Recognizing a hydroxyl-rich loop and a hydrophobic helix on pyruvate kinase

A binder at this site had two kinds of chemistry to satisfy at once. A loop rich in serine and threonine offered hydrogen bonds, which repay the cost of displacing water only when their partners are well placed. Beside it, a helix and neighboring strands presented hydrophobic side chains edged with arginines. The target was a sequence from Halomonas pyruvate kinase, possibly a single domain, and the binder was a nanobody. Every structure and binding outcome described here came from prediction, and nothing was measured.

Target sequence: MAAIACMTSTGYTPLIASRIRSGLPIVGLAHNPVAQRRMALYRGVISLPFDTSEMDAAELNDRAMALLVERAIAEPGDHVILTRGDHMNAHGGTNTLKILDVNESHRAG

Starting nanobody: QVQLVESGGGLVQAGGSLRLSCAASGSIISNNLVGWYRQAPGKQRELVAAILGSIGEDYADSVKGRFTLSRDNAKNTVYLQMNSLKPEDTAVYYCNVDDYGSYWGQGTQVTVSS

The two are predicted to dock like this:
Amino acid sequence: MAAIACMTSTGYTPLIASRIRSGLPIVGLAHNPVAQRRMALYRGVISLPFDTSEMDAAELNDRAMALLVERAIAEPGDHVILTRGDHMNAHGGTNTLKILDVNESHRAG
Amino acid sequence: QVQLVESGGGLVQAGGSLRLSCAASGSIISNNLVGWYRQAPGKQRELVAAILGSIGEDYADSVKGRFTLSRDNAKNTVYLQMNSLKPEDTAVYYCNVDDYGSYWGQGTQVTVSS
């Protein structure tokens, strides 16, 4: 596990996530300045600007993994925890965090 | 699109209790940060309490020990149990789901009389 990635518009998701003493980097992904400024105050949170406009969910997750590779936070073969739910279909049983695979397609190119 | 519905507000005497509910479509409750915010007249909206799945919870200092979050993943619902209510807790309470954009409910009024 290379990191915990938090897509956030408020900046509070990475704050709560950073209270887990996991040893993993906590990465806050936000496009708006309020969240970016808020996250800049947190110890142990890496704040990355992240443009989410015009993306579907699959593009969003892949773009996040590519950004982590670009910033040397992750590399192909790594796994990343994502603090995002499924908007469409959950009946109860989805109480585990999403784990994404980082692969060679996430390398810049 | 995510839909959020708050309920459980009302009028209560100081020292009383209320339980607020935030029901969401989809599985977003179990994996995204869910926050309760409040806004009193003439004041800015403030975070009151937040829960991130099984990872953790946080509370504003003004409500610690009096307010408790819980969740029911089967119902896609987060609860805010509010005990020992004070007149200064009077506000509209909003549920929020944090993601790359924010999802907000329409709010539920809580009024605490002395």

Residues are numbered sequentially along each chain, without an antibody numbering scheme. In the starting model, the nanobody's third binding loop, CDR3, lay along the target's Thr8 to Thr10 loop. CDR2 covered the helix bearing target Ile16 and Ile20, and CDR1 reached the region around target Arg84. Each mutant was built from the best design so far and compared with it.

The first mutant combined Asn31 to Tyr in CDR1 with Asp98 to Asn in CDR3, and gave a large predicted loss. No reliable complex could be modelled. Asn31 had rested against target Arg84, while Asp98 had hydrogen-bonded to target Thr8, Ser9, Thr10 and Thr13. A carboxylate suits such a cluster of hydroxyl and backbone donors, whereas an amide drops the charge and replaces an acceptor with a donor. That may explain the result, although the bulky tyrosine could also have contributed.

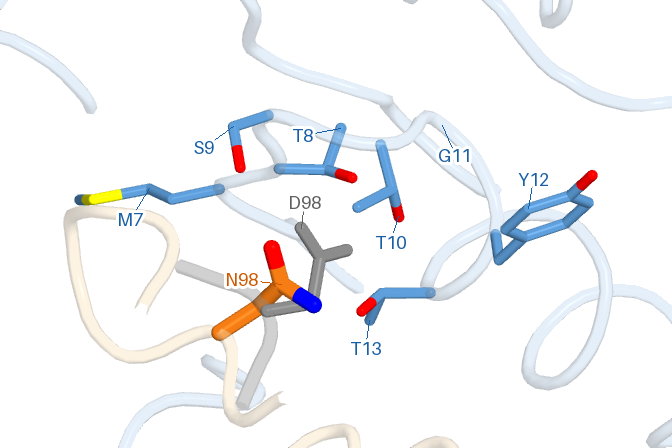
Asp98 to Asn is overlaid on the earlier pose near target Thr8, Ser9, Thr10 and Thr13, with the old side chain gray, the new one orange and target residues blue. These views use one predicted model apiece and draw its polar contacts as dashes; a bond that most other predictions lack is treated as absent in the text.

Leu52 to Glu, in CDR2, was predicted to weaken binding severely. Leucine had packed against target Thr13, Ile16 and Ala17, and with glutamate the placement of the nanobody became uncertain. Burying a charge against this largely nonpolar helix face was probably too costly.

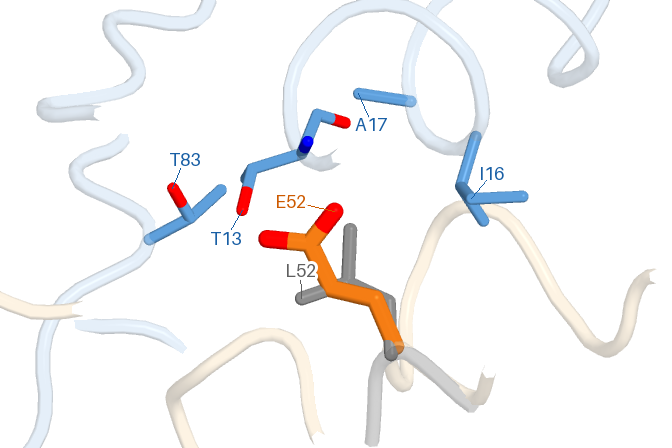
Leu52 to Glu is overlaid on the earlier pose near target Thr13, Ile16 and Ala17.

With Ser54 to Asp in CDR2 and Ser102 to Asp in CDR3, the nanobody was predicted to bind more tightly. Position 54 went from no consistent contact to grazing target Leu97. Asp102 kept the backbone hydrogen bond to target Ser9, gave up the serine's side-chain bond, and packed against target Thr10. Elsewhere, binder Ile55 reached target Arg21 and Ile81, and framework Leu47 met target Ile16, while binder Ser27 and Ile28 lost contacts. The benefit may have come from this resettling, and neither swap could be credited alone. Both were carried forward in the new best design so far.

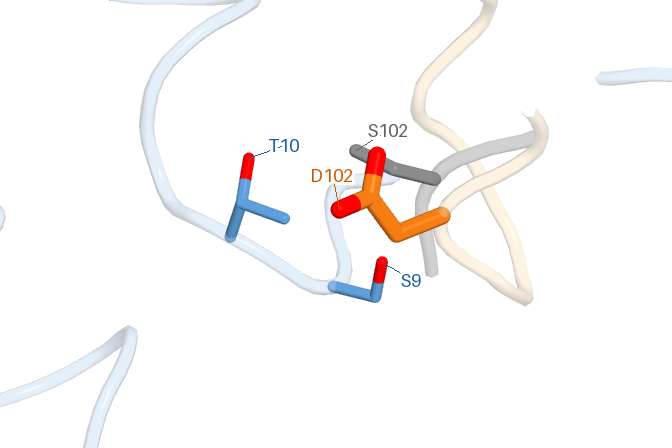
Ser102 to Asp is shown beside target Ser9 and Thr10, with the old binder overlaid on the new pose.

Pairing Ile55 to Phe in CDR2 with Tyr100 to Trp in CDR3 brought a large predicted loss. Phe55 exchanged target Arg21 and Ile81 for Ile20. Tyr100 had lain against target Met7, Leu60 and Arg84 and hydrogen-bonded to the backbone of target Gly85. Tryptophan left Arg84 and Gly85 and reached target Leu29, His31, Phe50 and Thr52, and the whole nanobody shifted. The larger side chains found new partners, but apparently at the expense of the overall fit.

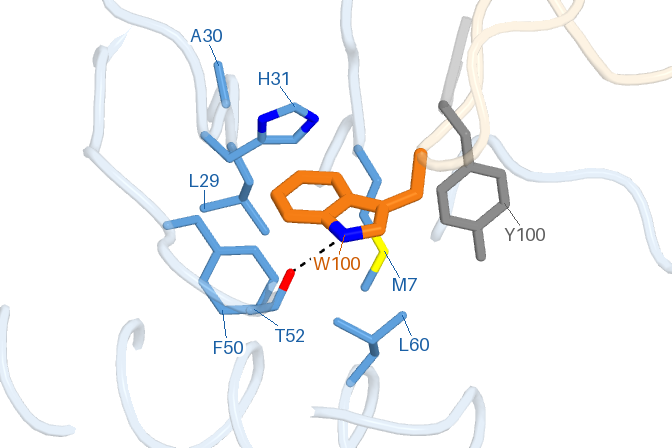
Tyr100 to Trp is shown among target Met7, Leu29, His31, Phe50, Thr52 and Leu60.

Asp58 to His, in CDR2, was predicted to strengthen binding. Histidine kept the packing against target Arg19 and Ile20 but gave up the salt bridge to Arg19. An exposed ion pair often contributes little in water, and a mostly neutral ring may have been a better neighbor for isoleucine and the aliphatic part of arginine. CDR1 also adjusted, with binder Asn32 moving its hydrogen bond from the backbone of target Gly85 to that of Arg84. This mutant became the best design so far.

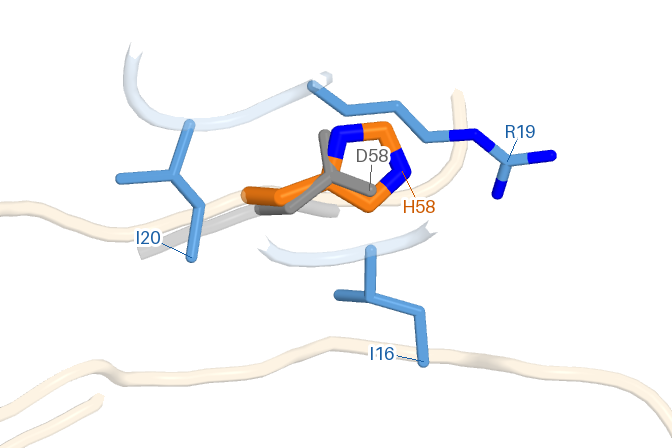
Asp58 to His is shown beside target Ile16, Arg19 and Ile20.

A mutant carrying Glu57 to Asp in CDR2 and Gly101 to Ala in CDR3 was predicted to bind far more weakly. Either acid at position 57 only brushed target Ile20. Gly101 had hydrogen-bonded through its backbone to target Ser9, and alanine lost that bond in a shifted pose. Glycine allows backbone angles that other residues resist, which may have mattered here, though the two swaps were not separated.

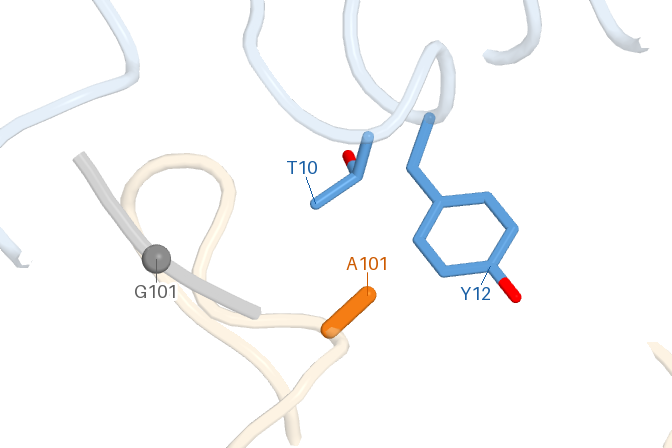
Gly101 to Ala is shown near target Thr10 and Tyr12, with the old binder overlaid on the new pose.

Ala50 to Met in CDR2, together with Asp102 to Tyr in CDR3, also produced a large predicted loss, with no dependable pose. Ala50 had sat just within reach of target Ile16 and Ile20, and Asp102 had lain against target Ser9 and Thr10. Both swaps added bulk, and either could have crowded the interface.

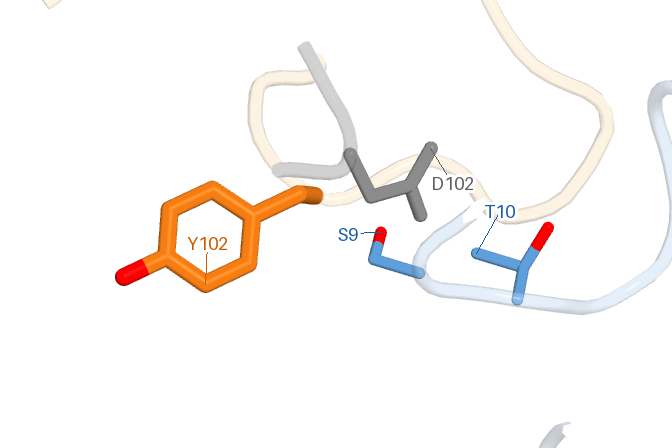
Asp102 to Tyr is overlaid on the earlier pose beside target Ser9 and Thr10.

Changing Tyr100 to Arg in CDR3 was predicted to weaken binding greatly. The packing against target Met7, Leu60 and Arg84 vanished, the nanobody moved, and the arginine merely skimmed target Asp86 and His87. A flexible cation was presumably a poor substitute for an aromatic ring between hydrophobic residues and another arginine.

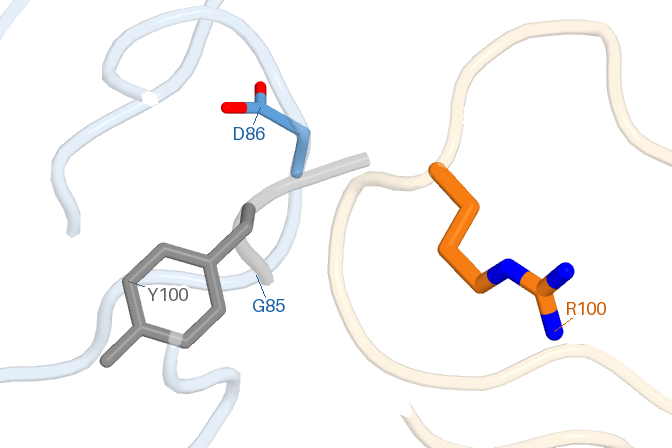
Tyr100 to Arg is shown near target Gly85 and Asp86, with the old binder overlaid on the new pose.

Two CDR1 swaps, Asn31 to Gly and Leu33 to Phe, gave a steep predicted loss. By now Asn31 was hydrogen-bonded to target Lys98 and the backbone of target Thr96, and glycine kept neither bond. Phe33 touched target Thr13 and Ile16, where leucine had covered Ile16 and Ala17. Binder Ser30 also lost its backbone pairing with target Leu97. Removing a polar anchor and enlarging a helix contact could each have unseated CDR1.

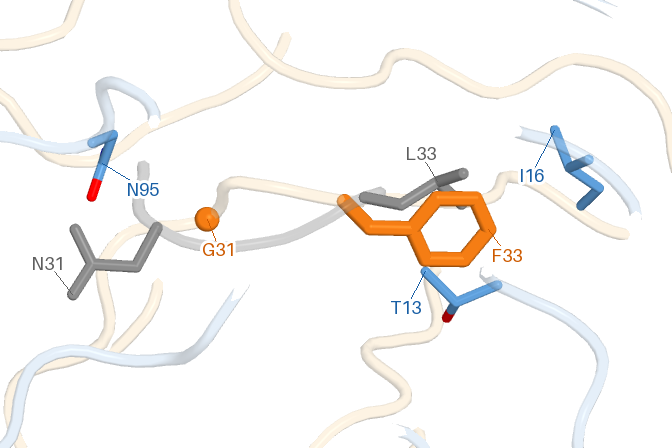
Asn31 to Gly and Leu33 to Phe are shown near target Thr13, Ile16 and Asn95, with the old binder overlaid on the new pose.

Ser30 to His, in CDR1, left predicted binding essentially unchanged. Like serine, histidine packed against target Asn95 and paired its backbone with that of target Leu97. A contact made through the main chain can tolerate a different side chain, which probably happened here. The best design so far retained serine.

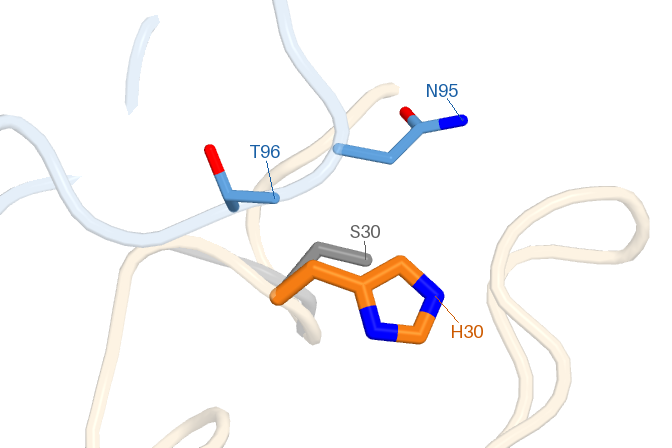
Ser30 to His is shown beside target Asn95 and Thr96.

The adjacent CDR2 swaps Leu52 to Phe and Gly53 to Pro were predicted to weaken binding. Leu52 had come to rest on target Leu97, and phenylalanine added target Ile4, Ala17 and Thr83. Proline, like glycine, hardly reached Leu97, while binder Ile55 lost target Arg21. The broader hydrophobic contact did not explain the loss, which might instead have reflected strain from the larger ring or the rigid proline.

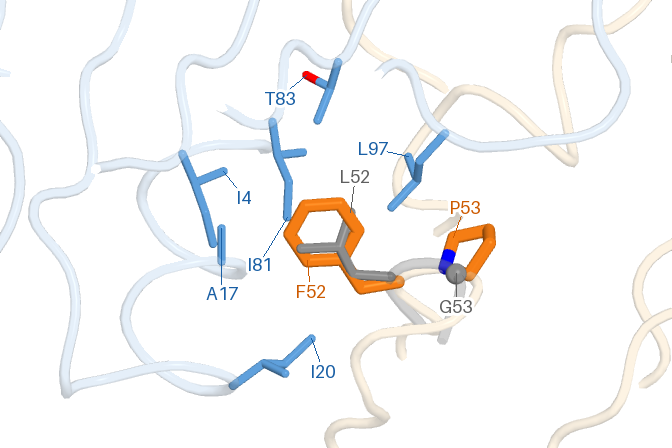
Leu52 to Phe and Gly53 to Pro are shown near target Ile4, Ala17, Thr83 and Leu97.

For Gly53 to Trp with Gly56 to Asp, both in CDR2, the predicted loss was large. The glycines had made only glancing contact. Trp53 packed against target Ile20, Thr83 and Leu97, and Asp56 met target Ile16 and formed a salt bridge with target Arg19. However, binder Ser30 and Asn31 lost their bonds to the backbone of target Leu97 and Thr96. Filling space under CDR2 seemed to lever CDR1 away.

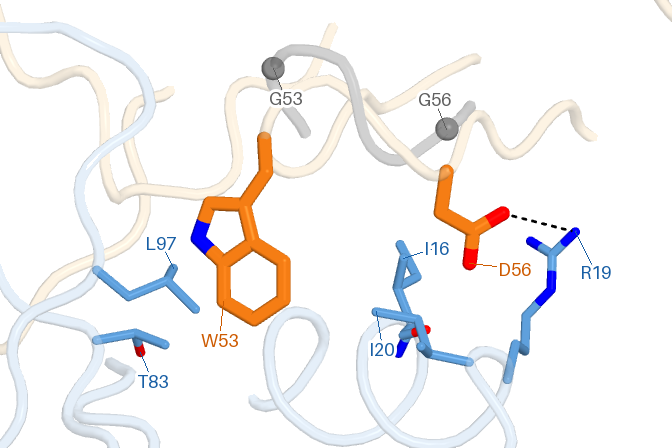
Gly53 to Trp and Gly56 to Asp are shown near target Ile16, Arg19, Ile20, Thr83 and Leu97, with the old binder overlaid on the new pose.

Asp99 to Tyr, in CDR3, was predicted to weaken binding sharply, and no convincing complex emerged. Aspartate had packed against target Met7, paired its backbone with target Ser9 and hydrogen-bonded to the backbone of target Gly85. It thus linked two target loops, in a space probably too tight for tyrosine.

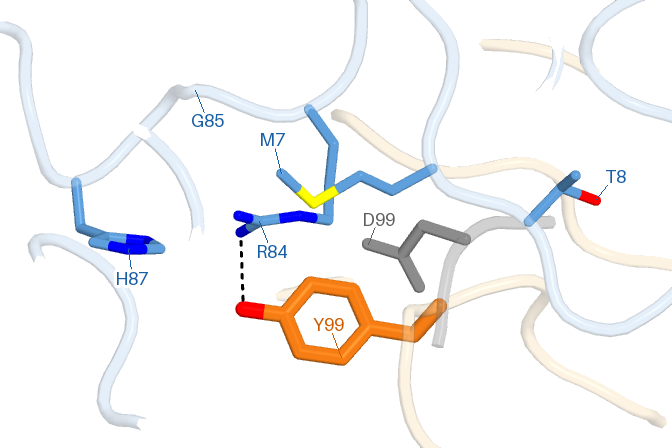
Asp99 to Tyr is shown near target Met7, Thr8, Arg84, Gly85 and His87.

With Gly56 to Lys alone, the nanobody was predicted to bind much more weakly. Where this CDR2 glycine had grazed target Ile20, lysine lay across target Ile16, Arg19 and Ile20. Binder Ser30 again lost its pairing with target Leu97, and binder Asn31 its bond to target Lys98. Repulsion from Arg19 was possible, but the mutant containing Asp56 had disturbed CDR1 similarly, suggesting that room or backbone freedom mattered more than charge.

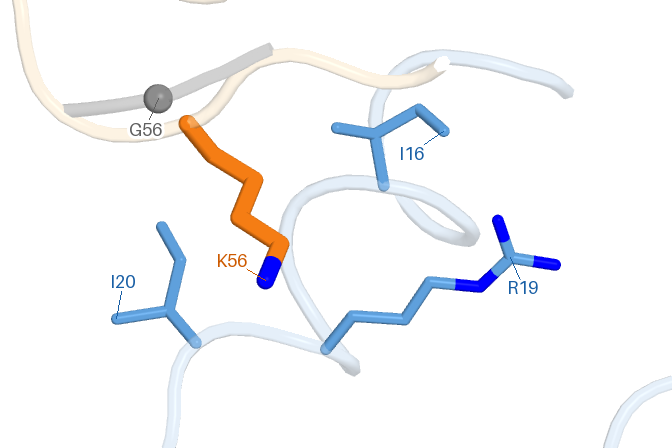
Gly56 to Lys is shown near target Ile16, Arg19 and Ile20, with the old binder overlaid on the new pose.

Gly101 to Tyr, in CDR3, resulted in a predicted loss. The backbone bond from this position to target Ser9 disappeared, and the ring found no substantial partner. Binder Asp99 and Tyr100 also lost their packing against target Met7 and Arg84, respectively. Alanine had broken the same bond, so the loop probably depended on glycine's conformation.

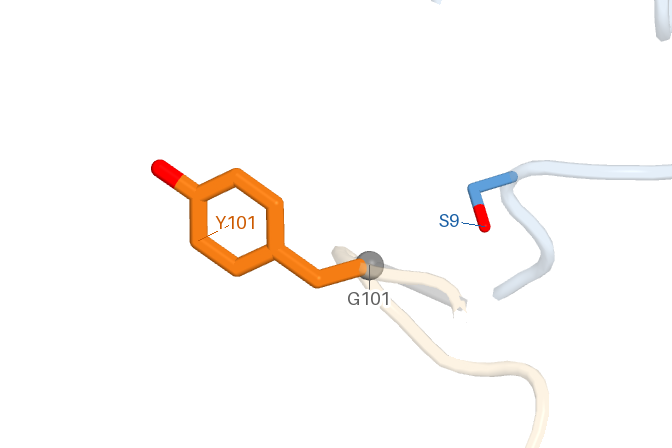
Gly101 to Tyr is shown beside target Ser9.

Replacing Tyr100 with Asn in CDR3 led to a large predicted loss. Asparagine abandoned target Met7, Leu60 and Arg84 and hydrogen-bonded to target His87 in a shifted pose. Mutants with tryptophan, arginine and asparagine here had all moved the nanobody, suggesting that tyrosine's particular size and shape helped hold it in register.

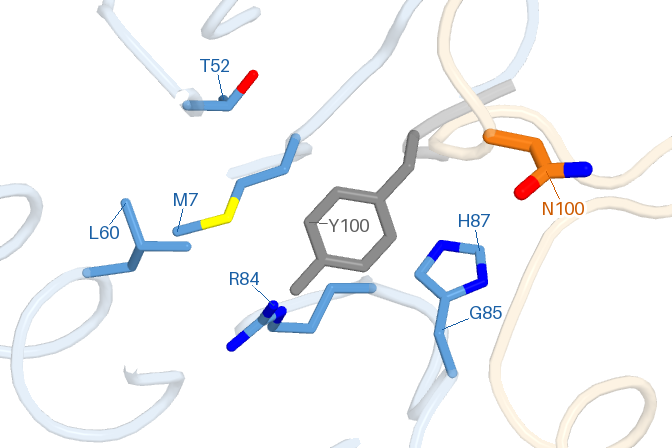
Tyr100 to Asn is shown with target Met7, Leu60, Arg84 and His87.

Asn31 to Asp in CDR1, combined with His58 to Asp in CDR2, was predicted to weaken binding greatly. Asp31 formed a salt bridge with target Lys98, and Asp58 restored the one with target Arg19. Yet position 31 lost its packing on target Gly85 and its bond to the backbone of target Thr96, perhaps because aspartate lacks the amide's donor. Undoing the earlier histidine swap probably added to the cost.

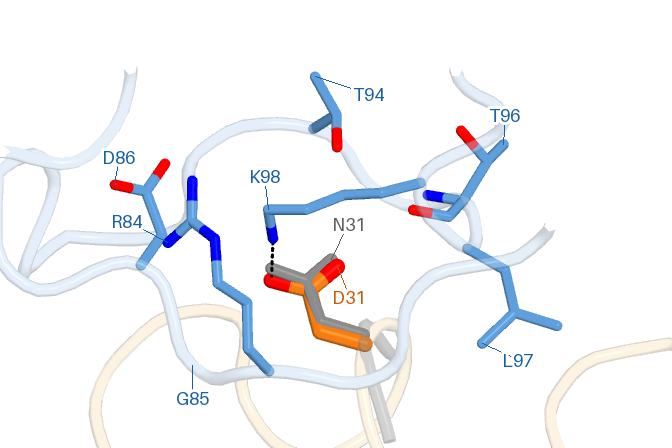
Asn31 to Asp is shown near target Gly85, Thr96 and Lys98.

His58 to Asp in CDR2 was also paired with Asp98 to Thr in CDR3, for a severe predicted loss. The nanobody had no reliable pose. His58 had covered target Arg19 and Ile20, and Asp98 had gathered the hydrogen bonds of target Thr8, Ser9, Thr10 and Thr13. Since earlier designs had docked with Asp58, suspicion fell mainly on threonine, which, like asparagine, lacks the carboxylate.

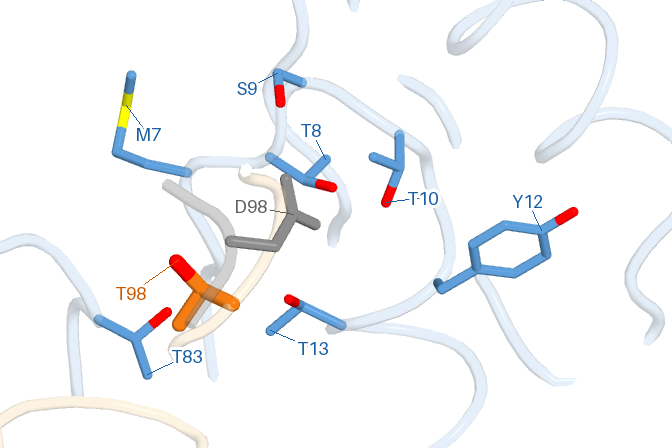
Asp98 to Thr is overlaid on the earlier pose near target Thr8, Ser9, Thr10 and Thr13.

Ser27 to Gly in CDR1 with Gly101 to Ala in CDR3 was predicted to bind far more weakly, again without a trustworthy pose. Ser27 had only brushed target Asp86 and Asn95, whereas Gly101 had bonded to target Ser9. The alanine was the likelier cause, but the gentler predicted loss with tyrosine at that position argued against simple crowding, and a looser CDR1 may have contributed.

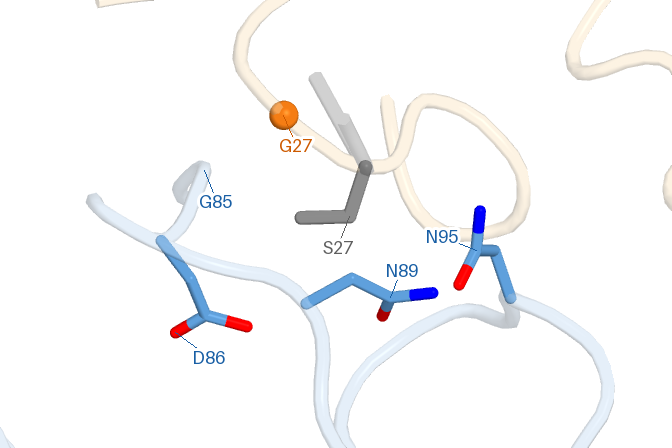
Ser27 to Gly is overlaid on the earlier pose near target Gly85, Asp86 and Asn95.

The best design overall carried Ser54 to Asp, Asp58 to His and Ser102 to Asp. It was predicted to bind much more tightly than the starting nanobody, with a confidently modelled interface.

Final nanobody: QVQLVESGGGLVQAGGSLRLSCAASGSIISNNLVGWYRQAPGKQRELVAAILGDIGEHYADSVKGRFTLSRDNAKNTVYLQMNSLKPEDTAVYYCNVDDYGDYWGQGTQVTVSS

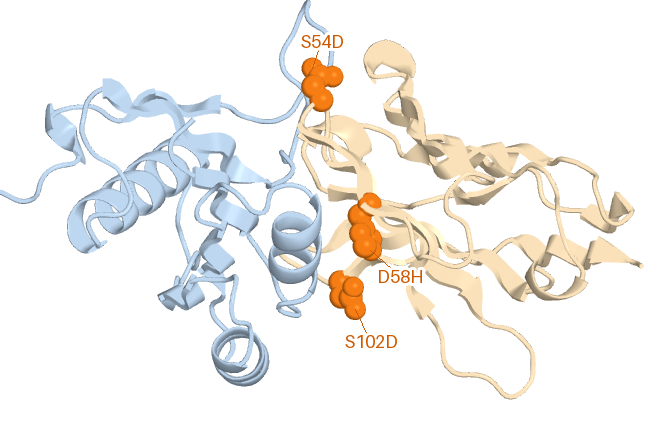
The final complex is shown with the target pale blue, the binder pale orange and the side chains that differ from the start as orange spheres.

Against this target, the predictions favored a CDR3 fitted closely to the hydroxyl-rich loop. That meant a carboxylate at binder position 98, a compact aspartate at 99, tyrosine at 100 against target Met7, Leu60 and Arg84, and glycine at 101 for the bond to target Ser9. Aspartates at binder positions 102 and 54 were favored as a pair. Along the target's helix and strands, the preferred binder residues were the aliphatic Leu33, Leu52 and Ile55, with histidine at 58 and glycines at 53 and 56, although several of these were varied only in pairs. In CDR1, the models favored the amide of Asn31 and an intact backbone pairing at position 30, where either serine or histidine served.

The predictions disfavored a charge at binder position 52, replacement of the interface glycines, and added bulk in the closely fitted parts of CDR2 and CDR3. New salt bridges and broader packing did not compensate when the existing hydrogen bonds of CDR1 and CDR3 were lost.